The target is a bacterial response regulator.

Target sequence: MTRILLVDDDELVRYALAKALRRAGHEVLEAASGEGVPARVEAESIEILITDLVMPDQEGIGLIRELRAVSATLPIIAISGGGRVSGEQYLRMAARLGADATLAKPFDHKELLALVARLAAARD

Starting binder sequence: MDDERDRRLISTLYFLIAQARQYFREGDSEDFERLLELVQQAVDRGIRNERARELVEEFLREVRRNPDDPEKAERLFAEAERELRRILRQ

Predicted starting complex, target first:
Amino acid sequence: MTRILLVDDDELVRYALAKALRRAGHEVLEAASGEGVPARVEAESIEILITDLVMPDQEGIGLIRELRAVSATLPIIAISGGGRVSGEQYLRMAARLGADATLAKPFDHKELLALVARLAAARD
Amino acid sequence: MDDERDRRLISTLYFLIAQARQYFREGDSEDFERLLELVQQAVDRGIRNERARELVEEFLREVRRNPDDPEKAERLFAEAERELRRILRQ
């Protein structure tokens, strides 16, 4: 089982994603923003980070940049959606900044579970 | 700006409905009902797209009215997911 930090400012999506991940047997910690997340990754022994990219002031992109400045290996899943052009641009930027997987909304929660399983296995 | 916020809410509705569908198939009535409550909360945030709002309100009304008809429930889920995806592609 994997310890996951889920970052999303949308409390309904965050609740539903955390529920799906916990039902799959993962331990999930939640954050409503990227503030303080790099410190939490170490302090709470986070093994995978999942972040929505479309948060106020582009916090998701900035978060990936911050994390890659201190960890080349933390698996990061970037989620984006809702906007047509901005969503694609954010996913491309996230990949360039070192996100290990990207997922565009709308998506099925099983797609996220599959990505998590893949990244957890590769980590080993 | 308002279009992007609205599209994010519609994406939220799609995700919640798809997840509720899975819990319905599994017979997990507690989690299913919780997800329907979340769908209602998302609608209550004020979706400006009238088509999406009416679609989801009708979905909630029909799913709740037909709790013991799994074939109808599957059709309601399929229609809601298909229409929300169509709206998001526009």
């Amino acid at each position: 089982m994997t310890r996951i930090l889920l970052v999303d400012d949308d409390e309904l999506v965050r609740y539903a994603l955390a529920k799906a991940l916990r039902r799959a047997g993962h331990e999930v910690l939640e954050a409503a923003s990227g503030e303080g997340v790099p410190a939490r990754v170490e302090a709470e022994s986070i093994e995978i980070l999942i972040t929505d990219l479309v948060m106020p002031d582009q916090e998701g992109i900035g978060l990936i940049r911050e994390l890659r400045a201190v960890s080349a290996t933390l698996p990061i899943i970037a989620i984006s959606g809702g906007g047509r052009v901005s969503g694609e641009q954010y996913l491309r930027m996230a990949a360039r900044l070192g996100a290990d997987a990207t997922l565009a909304k709308p998506f099925d929660h099983k797609e996220l579970l599959a990505l998590v399983a893949r990244l957890a296995a590769a980590r080993d | 700006m308002d279009d992007e916020r609205d599209r994010r809410l519609i994406s939220t509705l799609y995700f919640l409905i798809a997840q509720a569908r899975q819990y319905f198939r599994e017979g997990d009535s507690e989690d299913f009902e919780r997800l329907l409550e979340l769908v209602q909360q998302a609608v209550d945030r004020g979706i400006r797209n009238e088509r999406a709002r009416e679609l989801v309100e009708e979905f909630l009304r029909e799913v709740r009215r037909n709790p013991d008809d799994p074939e109808k429930a599957e059709r309601l889920f399929a229609e809601a997911e298909r229409e929300l995806r169509r709206i998001l592609r526009q």

All structures and outcomes here are computed, and none has been checked by experiment.

With F15Y+L38M, the predicted interface is far worse than that of the parent, our starting sequence. Binder F15 lies against target A16, L17, F107 and H109; tyrosine keeps L17 and F107 and picks up V13, but leaves the other two. Binder M38 retains the contact with target Y15 and adds L12. A hydroxyl may be unwelcome in the largely nonpolar site around the ring, though either edit could be responsible.

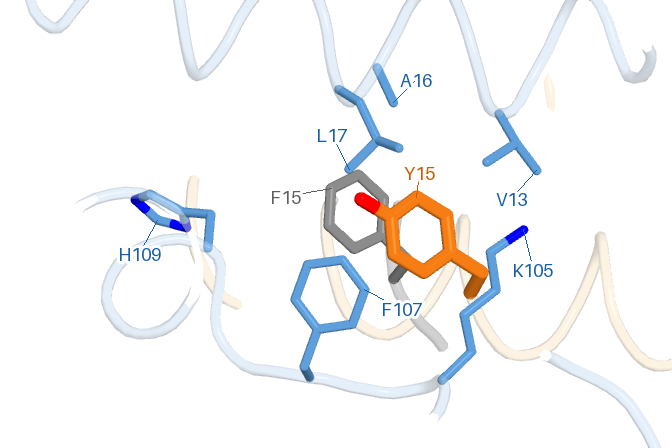
F15Y near target V13, A16, L17, F107 and H109, with the old side chain gray, the new one orange and target residues blue. In every panel, a dashed line is a polar contact in that particular model; the text goes by what most predictions agree on, which may be fewer bonds.

For Y23Q+R45Y, the computed verdict is strongly detrimental. The binder's Y23 ring rests against target K19 and R23, whereas glutamine only grazes K19. Binder R45 forms a salt bridge with target D10 and leans on L12, and tyrosine holds neither. The design thus gives up both a broad ring contact and a charge pair.

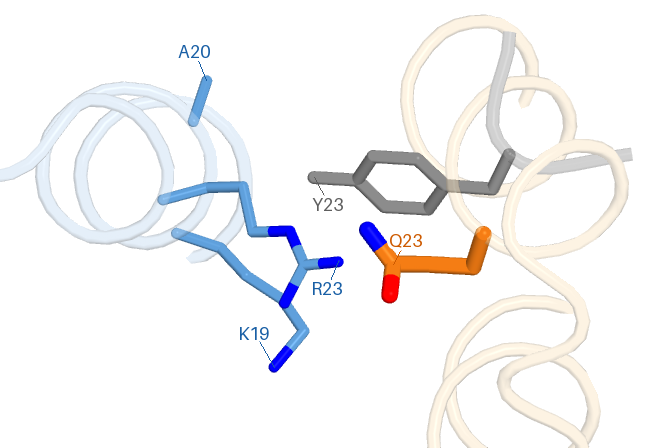
Y23Q beside target K19, A20 and R23.

Modelled engagement of the target falls sharply with T12R+Q19M, and the binder cannot be placed reliably. In the parent, binder T12 hydrogen-bonds to target D10 and touches V13, while binder Q19 bonds to the backbone of target A16. Arginine may be too long for the first site, and methionine cannot make the second bond.

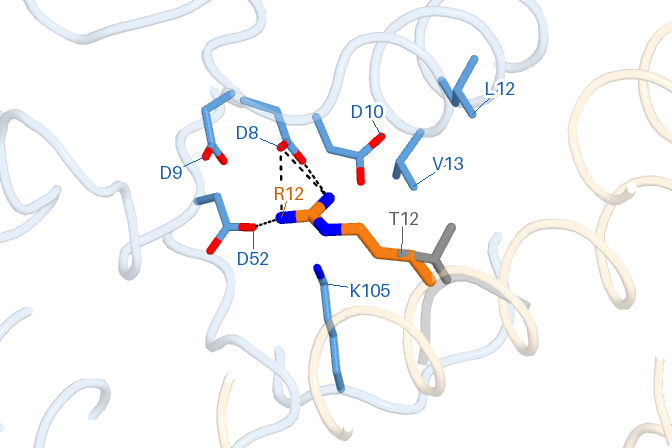
T12R among target D9, D10, L12, V13 and K105.

L16V+Y23H+D28Y+R85K is predicted to reduce affinity greatly, again without a trustworthy placement. Binder L16 and R85 hardly reach the target to begin with. I would sooner suspect the smaller ring at binder position 23, or removal of the salt bridge from binder D28 to target R23, but the edits cannot be separated.

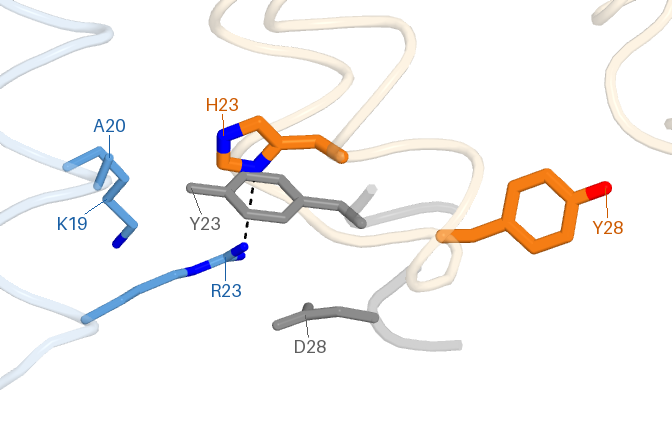
Y23H and D28Y beside target K19, A20 and R23.

R34M+L38A likely makes a worse interface than the parent. Binder R34 and L38 both lie against target Y15. Methionine preserves that contact, but alanine is too short and merely brushes target L12, so lost nonpolar coverage is a plausible cost.

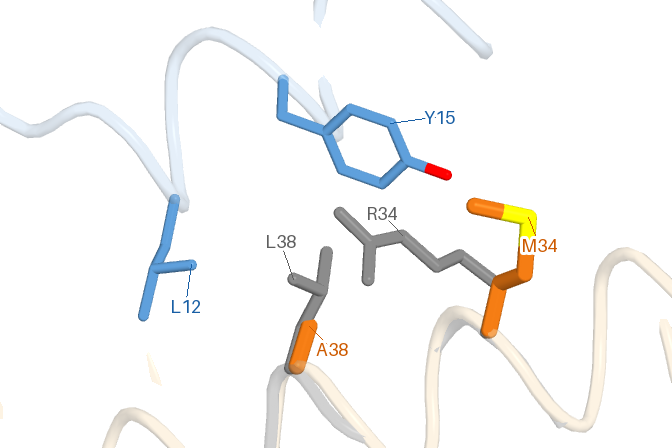
R34M and L38A near target L12 and Y15.

Q19L+R45K comes out as detrimental in the prediction. Binder L19 still touches target A16 but loses the backbone hydrogen bond and the contact with H109. Binder K45 stays against target L12 without the salt bridge to D10. Both keep nonpolar contact while shedding a polar one, which suggests that filling the space is not enough.

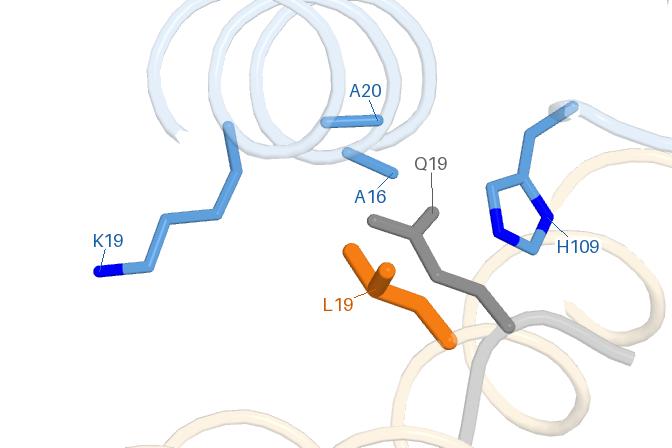
Q19L near target A16, K19, A20 and H109.

Predicted engagement strengthens with E4P+R34D, and this design becomes the parent. Binder D34 trades the arginine's contact with target Y15 for a salt bridge to K19, a sensible match for a target helix that displays both K19 and R23. Binder P4 gives up the glutamate's hydrogen bond to the backbone of target G83, and the contacts offer no reason for it to help. Binder F15 also moves toward target V13 and K105.

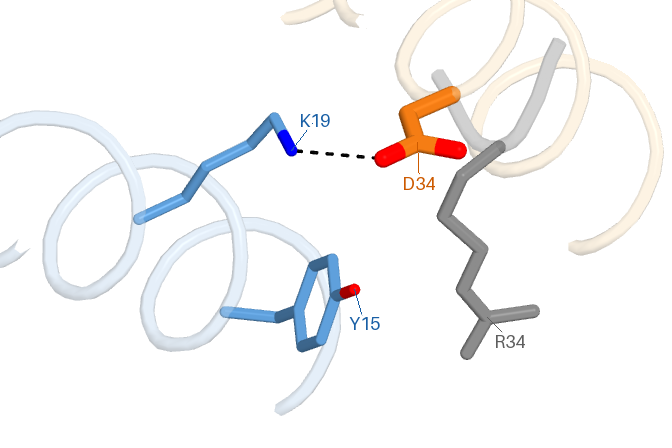
R34D beside target Y15 and K19.

A18V+Q41R is expected to enhance affinity, and both edits are carried forward. Binder V18 meets target P106, as alanine did, with more nonpolar surface. Binder R41 keeps the glutamine's contact with target L12 and adds a salt bridge to E11. Elsewhere, binder E26 gains a salt bridge to target R23. Any of these could contribute.

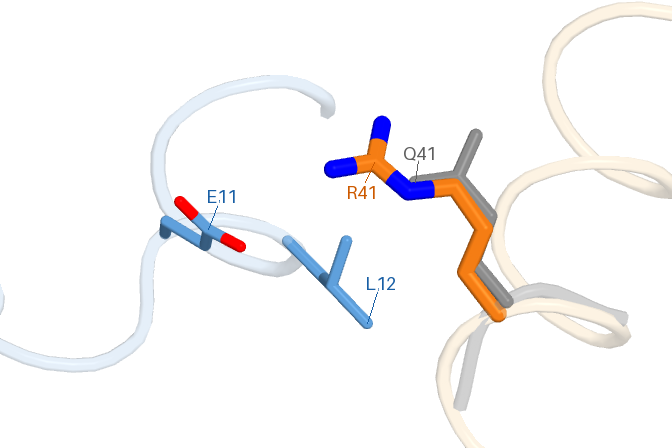
Q41R beside target E11 and L12.

The modelled interface of Q22G+Y23F is about equal to that of the parent, which stays. Glycine gives up most of binder Q22's contact with target D108 and H109. Binder F23 keeps the tyrosine's contacts with target K19, R23 and H109 and adds A20. The hydroxyl looks dispensable, although a gain and a loss could be cancelling.

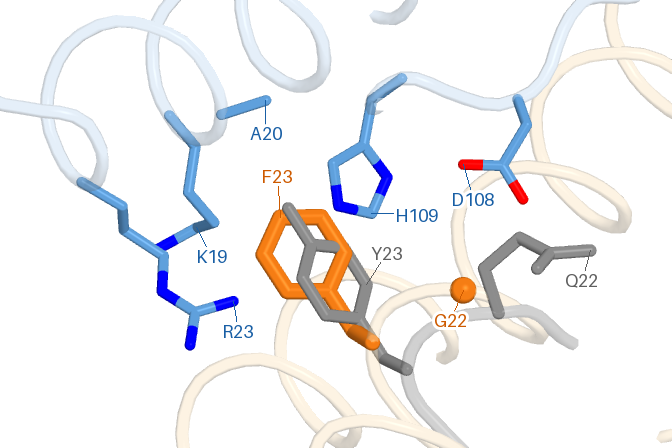
Y23F and Q22G near target K19, A20, R23, D108 and H109.

The prediction finds L16W+E26K highly detrimental. Binder E26 forms salt bridges with target R23 and K110 and a hydrogen bond with H109; lysine brings the opposite charge and loses them all. Binder W16 still touches target L12, but the whole binder shifts, and its T12 leaves target D10 and V13. Charge repulsion and the tryptophan's bulk are both plausible causes.

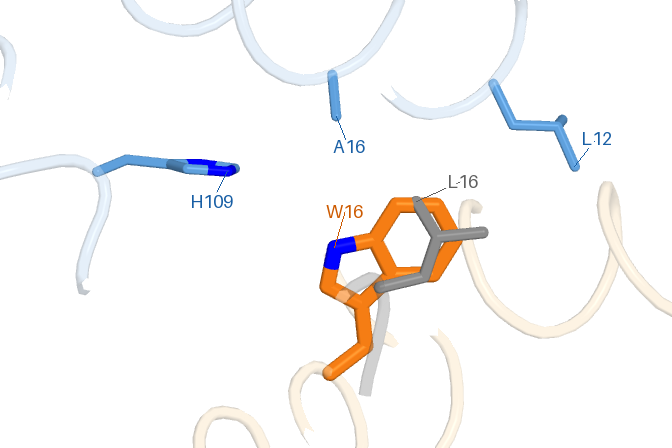
L16W near target L12, A16 and H109.

With R7K+V18I+Y23D+D31N, computed engagement weakens greatly. Binder K7 lets go of target R84, while binder I18 stays on target P106. Binder D23 hydrogen-bonds to target H109 but no longer covers K19 and R23, and neutral binder N31 loses the aspartate's salt bridges to that same pair. The binder's hold on this basic patch appears to suffer from both sides.

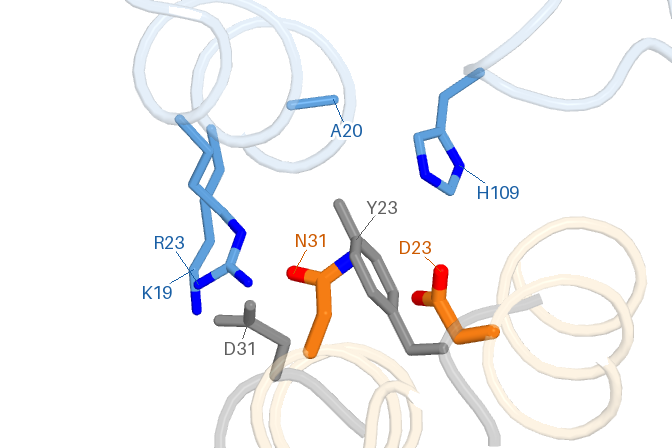
D31N and Y23D beside target K19, A20, R23 and H109.

Q22N+Y23Q is predicted to lower affinity. The shorter binder N22 only skims target D108 and H109, and binder Q23 leaves target K19 and R23. Binder E26 also loses its bonds to target R23 and H109. Since glycine at 22 was tolerated alongside phenylalanine at 23, the missing ring is the likelier cause.

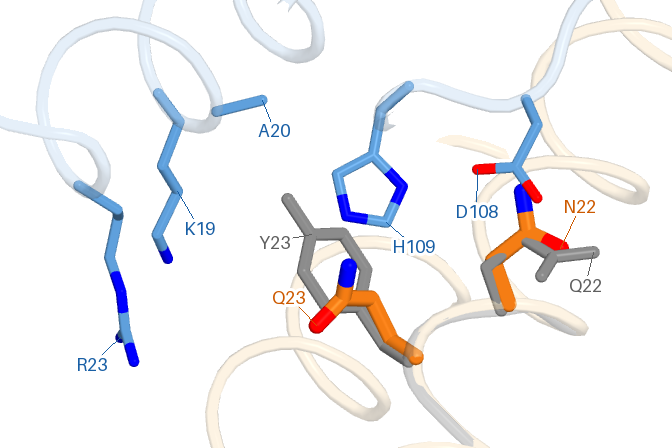
Y23Q and Q22N near target K19, A20, R23, D108 and H109.

Y14L+D34E+E81I+R89A likely gives an interface on a par with the parent, and is not kept. Binder L14 takes over the tyrosine's contact with target P106. Binder E34 keeps the salt bridge to target K19 and reaches far enough to hydrogen-bond to Y15, with no evident net benefit. Binder positions 81 and 89 make little or no contact before or after.

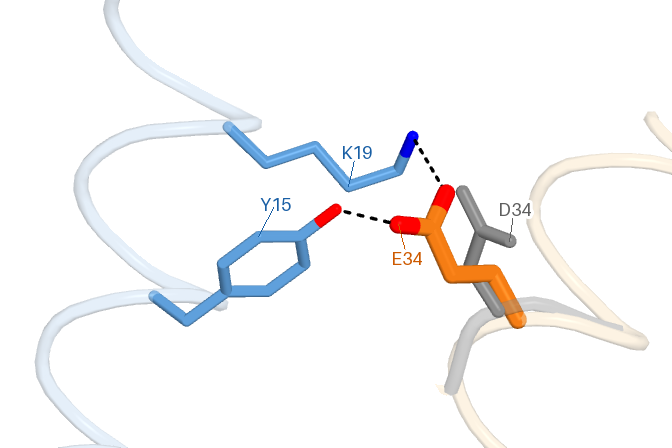
D34E beside target Y15 and K19.

For E26I+L35Y, the modelled effect is severely detrimental. Binder I26 loses the glutamate's links to target R23, H109 and K110. Binder Y35 leaves the leucine's place against target K19 for H109 and A16, bonding to the latter's backbone, while binder Y23 loses target K19 and R23. The new ring may crowd its neighbour, but this second setback on replacing binder E26 also points to the acid.

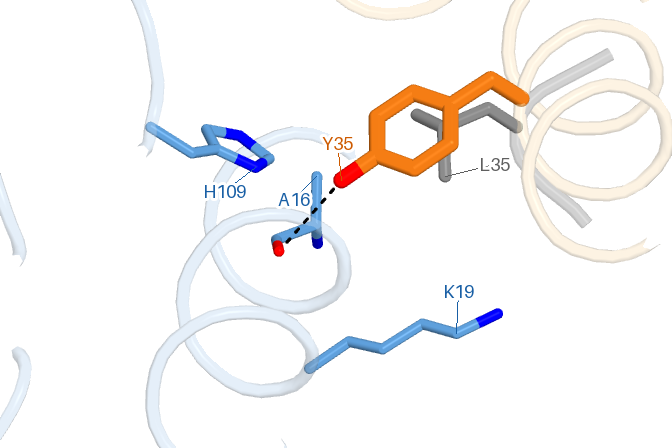
L35Y near target A16, K19 and H109.

Predicted engagement is essentially unchanged by Y23F+R41I, so the parent stands. Binder F23 again adds target A20. Binder I41 keeps target L12 but loses the salt bridge to E11, and binder R45 loses its bridge to target D10. Charge at position 41 may therefore matter less than the earlier gain suggested.

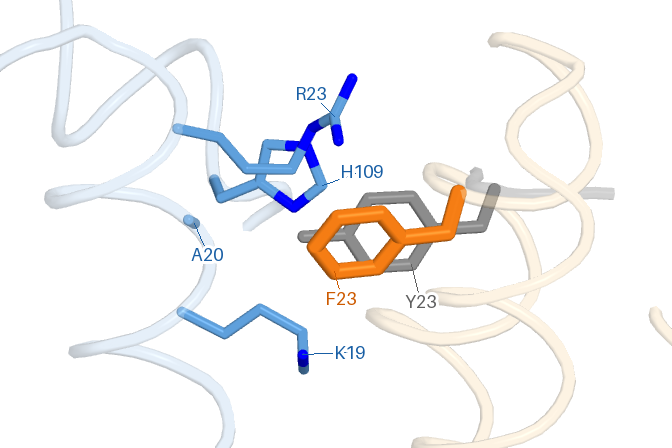
Y23F near target K19, A20, R23 and H109.

Y14L+Y23F+D31S+L35M is predicted to raise affinity, and becomes the parent. Binder L14 stays on target P106, and binder F23 now sits against target A20 and H109, away from K19 and R23. Binder S31 touches target K19 but gives up both of the aspartate's salt bridges, while binder M35 moves from target K19 to A16. The first two edits have appeared in neutral designs, so I suspect the other two, or the combination, allow a closer nonpolar fit.

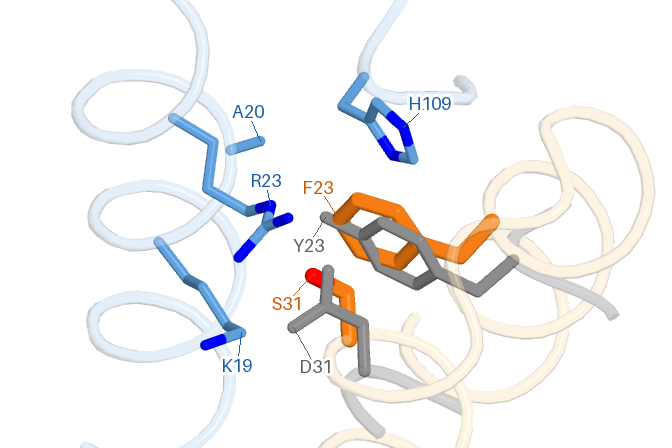
Y23F and D31S beside target K19, A20, R23 and H109.

The interface expected for S31D+M35Q is worse than the parent's. Binder D31 restores the salt bridges to target K19 and R23, but binder Q35 has only a faint contact with target A16, and binder F23 loses target A20. Nonpolar contact here seems to be worth more than the recovered charge pairs.

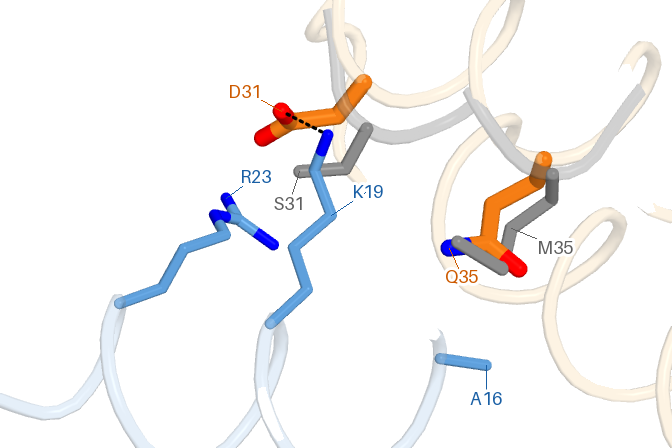
S31D and M35Q near target A16, K19 and R23.

F23Y+R41L is computed to be inconsequential and is not carried forward. Binder Y23 keeps target H109 but loses A20, and binder L41 keeps target L12 without the salt bridge to E11. Once again, either ring seems to serve at 23, and a nonpolar side chain at 41.

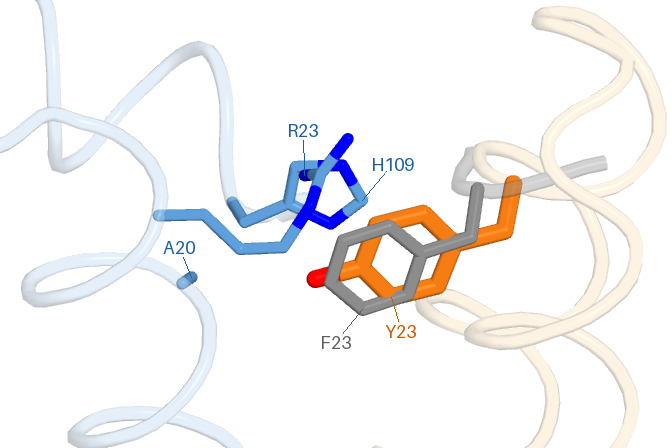
F23Y near target A20, R23 and H109.

Modelled engagement collapses with L16W+Q19K+R45N+R85W, leaving no dependable binding geometry. In the parent, binder Q19 hydrogen-bonds to the backbones of target F107 and H109 and to the H109 side chain, a network lysine is unlikely to reproduce. Asparagine is short and uncharged where binder R45 now pairs with target E11. Tryptophan adds bulk at binder position 16, next to target L12, and at 85, which scarcely reaches the target. No single edit can be blamed.

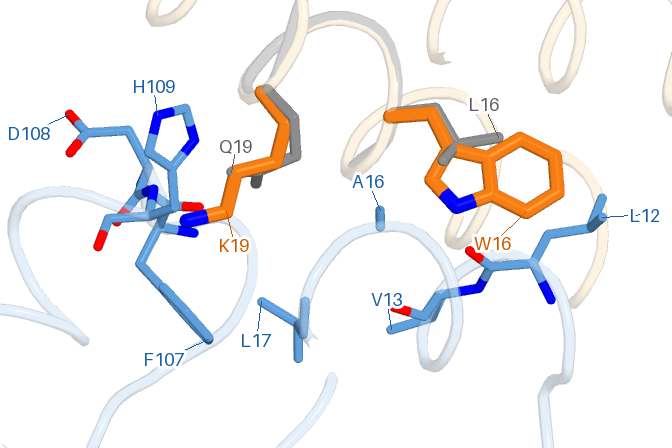
Q19K and L16W laid onto the parent's pose, near target L12, V13, A16, L17, F107, D108 and H109.

The best design overall carries E4P+Y14L+A18V+Y23F+D31S+R34D+L35M+Q41R. Its predicted interface is confident and far better than that of the start.

Final binder sequence: MDDPRDRRLISTLLFLIVQARQFFREGDSESFEDMLELVQRAVDRGIRNERARELVEEFLREVRRNPDDPEKAERLFAEAERELRRILRQ

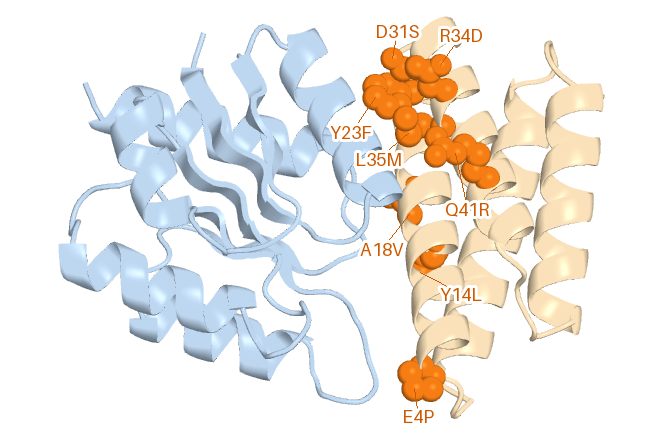
The final complex, with the target pale blue, the binder pale orange and side chains that differ from the start as orange spheres.

The predictions favor a binder that lays a nonpolar face across the target's L12 to A20 helix and K105 to D108 loop, though edits always came in groups, so each preference is an inference. On the binder's first helix, F15 sits against target V13, L17 and F107, L14 and V18 cover target P106, and position 23 wants phenylalanine or tyrosine. On the second, M35 and L38 cover target A16 and Y15, while position 41 needs a side chain that reaches target L12, charged or not.

Around this face, the predictions favor well-placed polar groups: binder T12 for target D10, binder Q19 for the backbone around target H109, and binder R45 for target D10 or E11. Acids at binder positions 26, 28 and 34 suit the target's K19, R23 and H109, though serine serves at 31 alongside M35. The changes to avoid are those recurring in designs predicted to be weaker: replacing binder Q19, E26 or R45, putting a small or polar residue in place of the ring at 23, changing L16 or L38, and introducing tyrosine or glutamine at 35.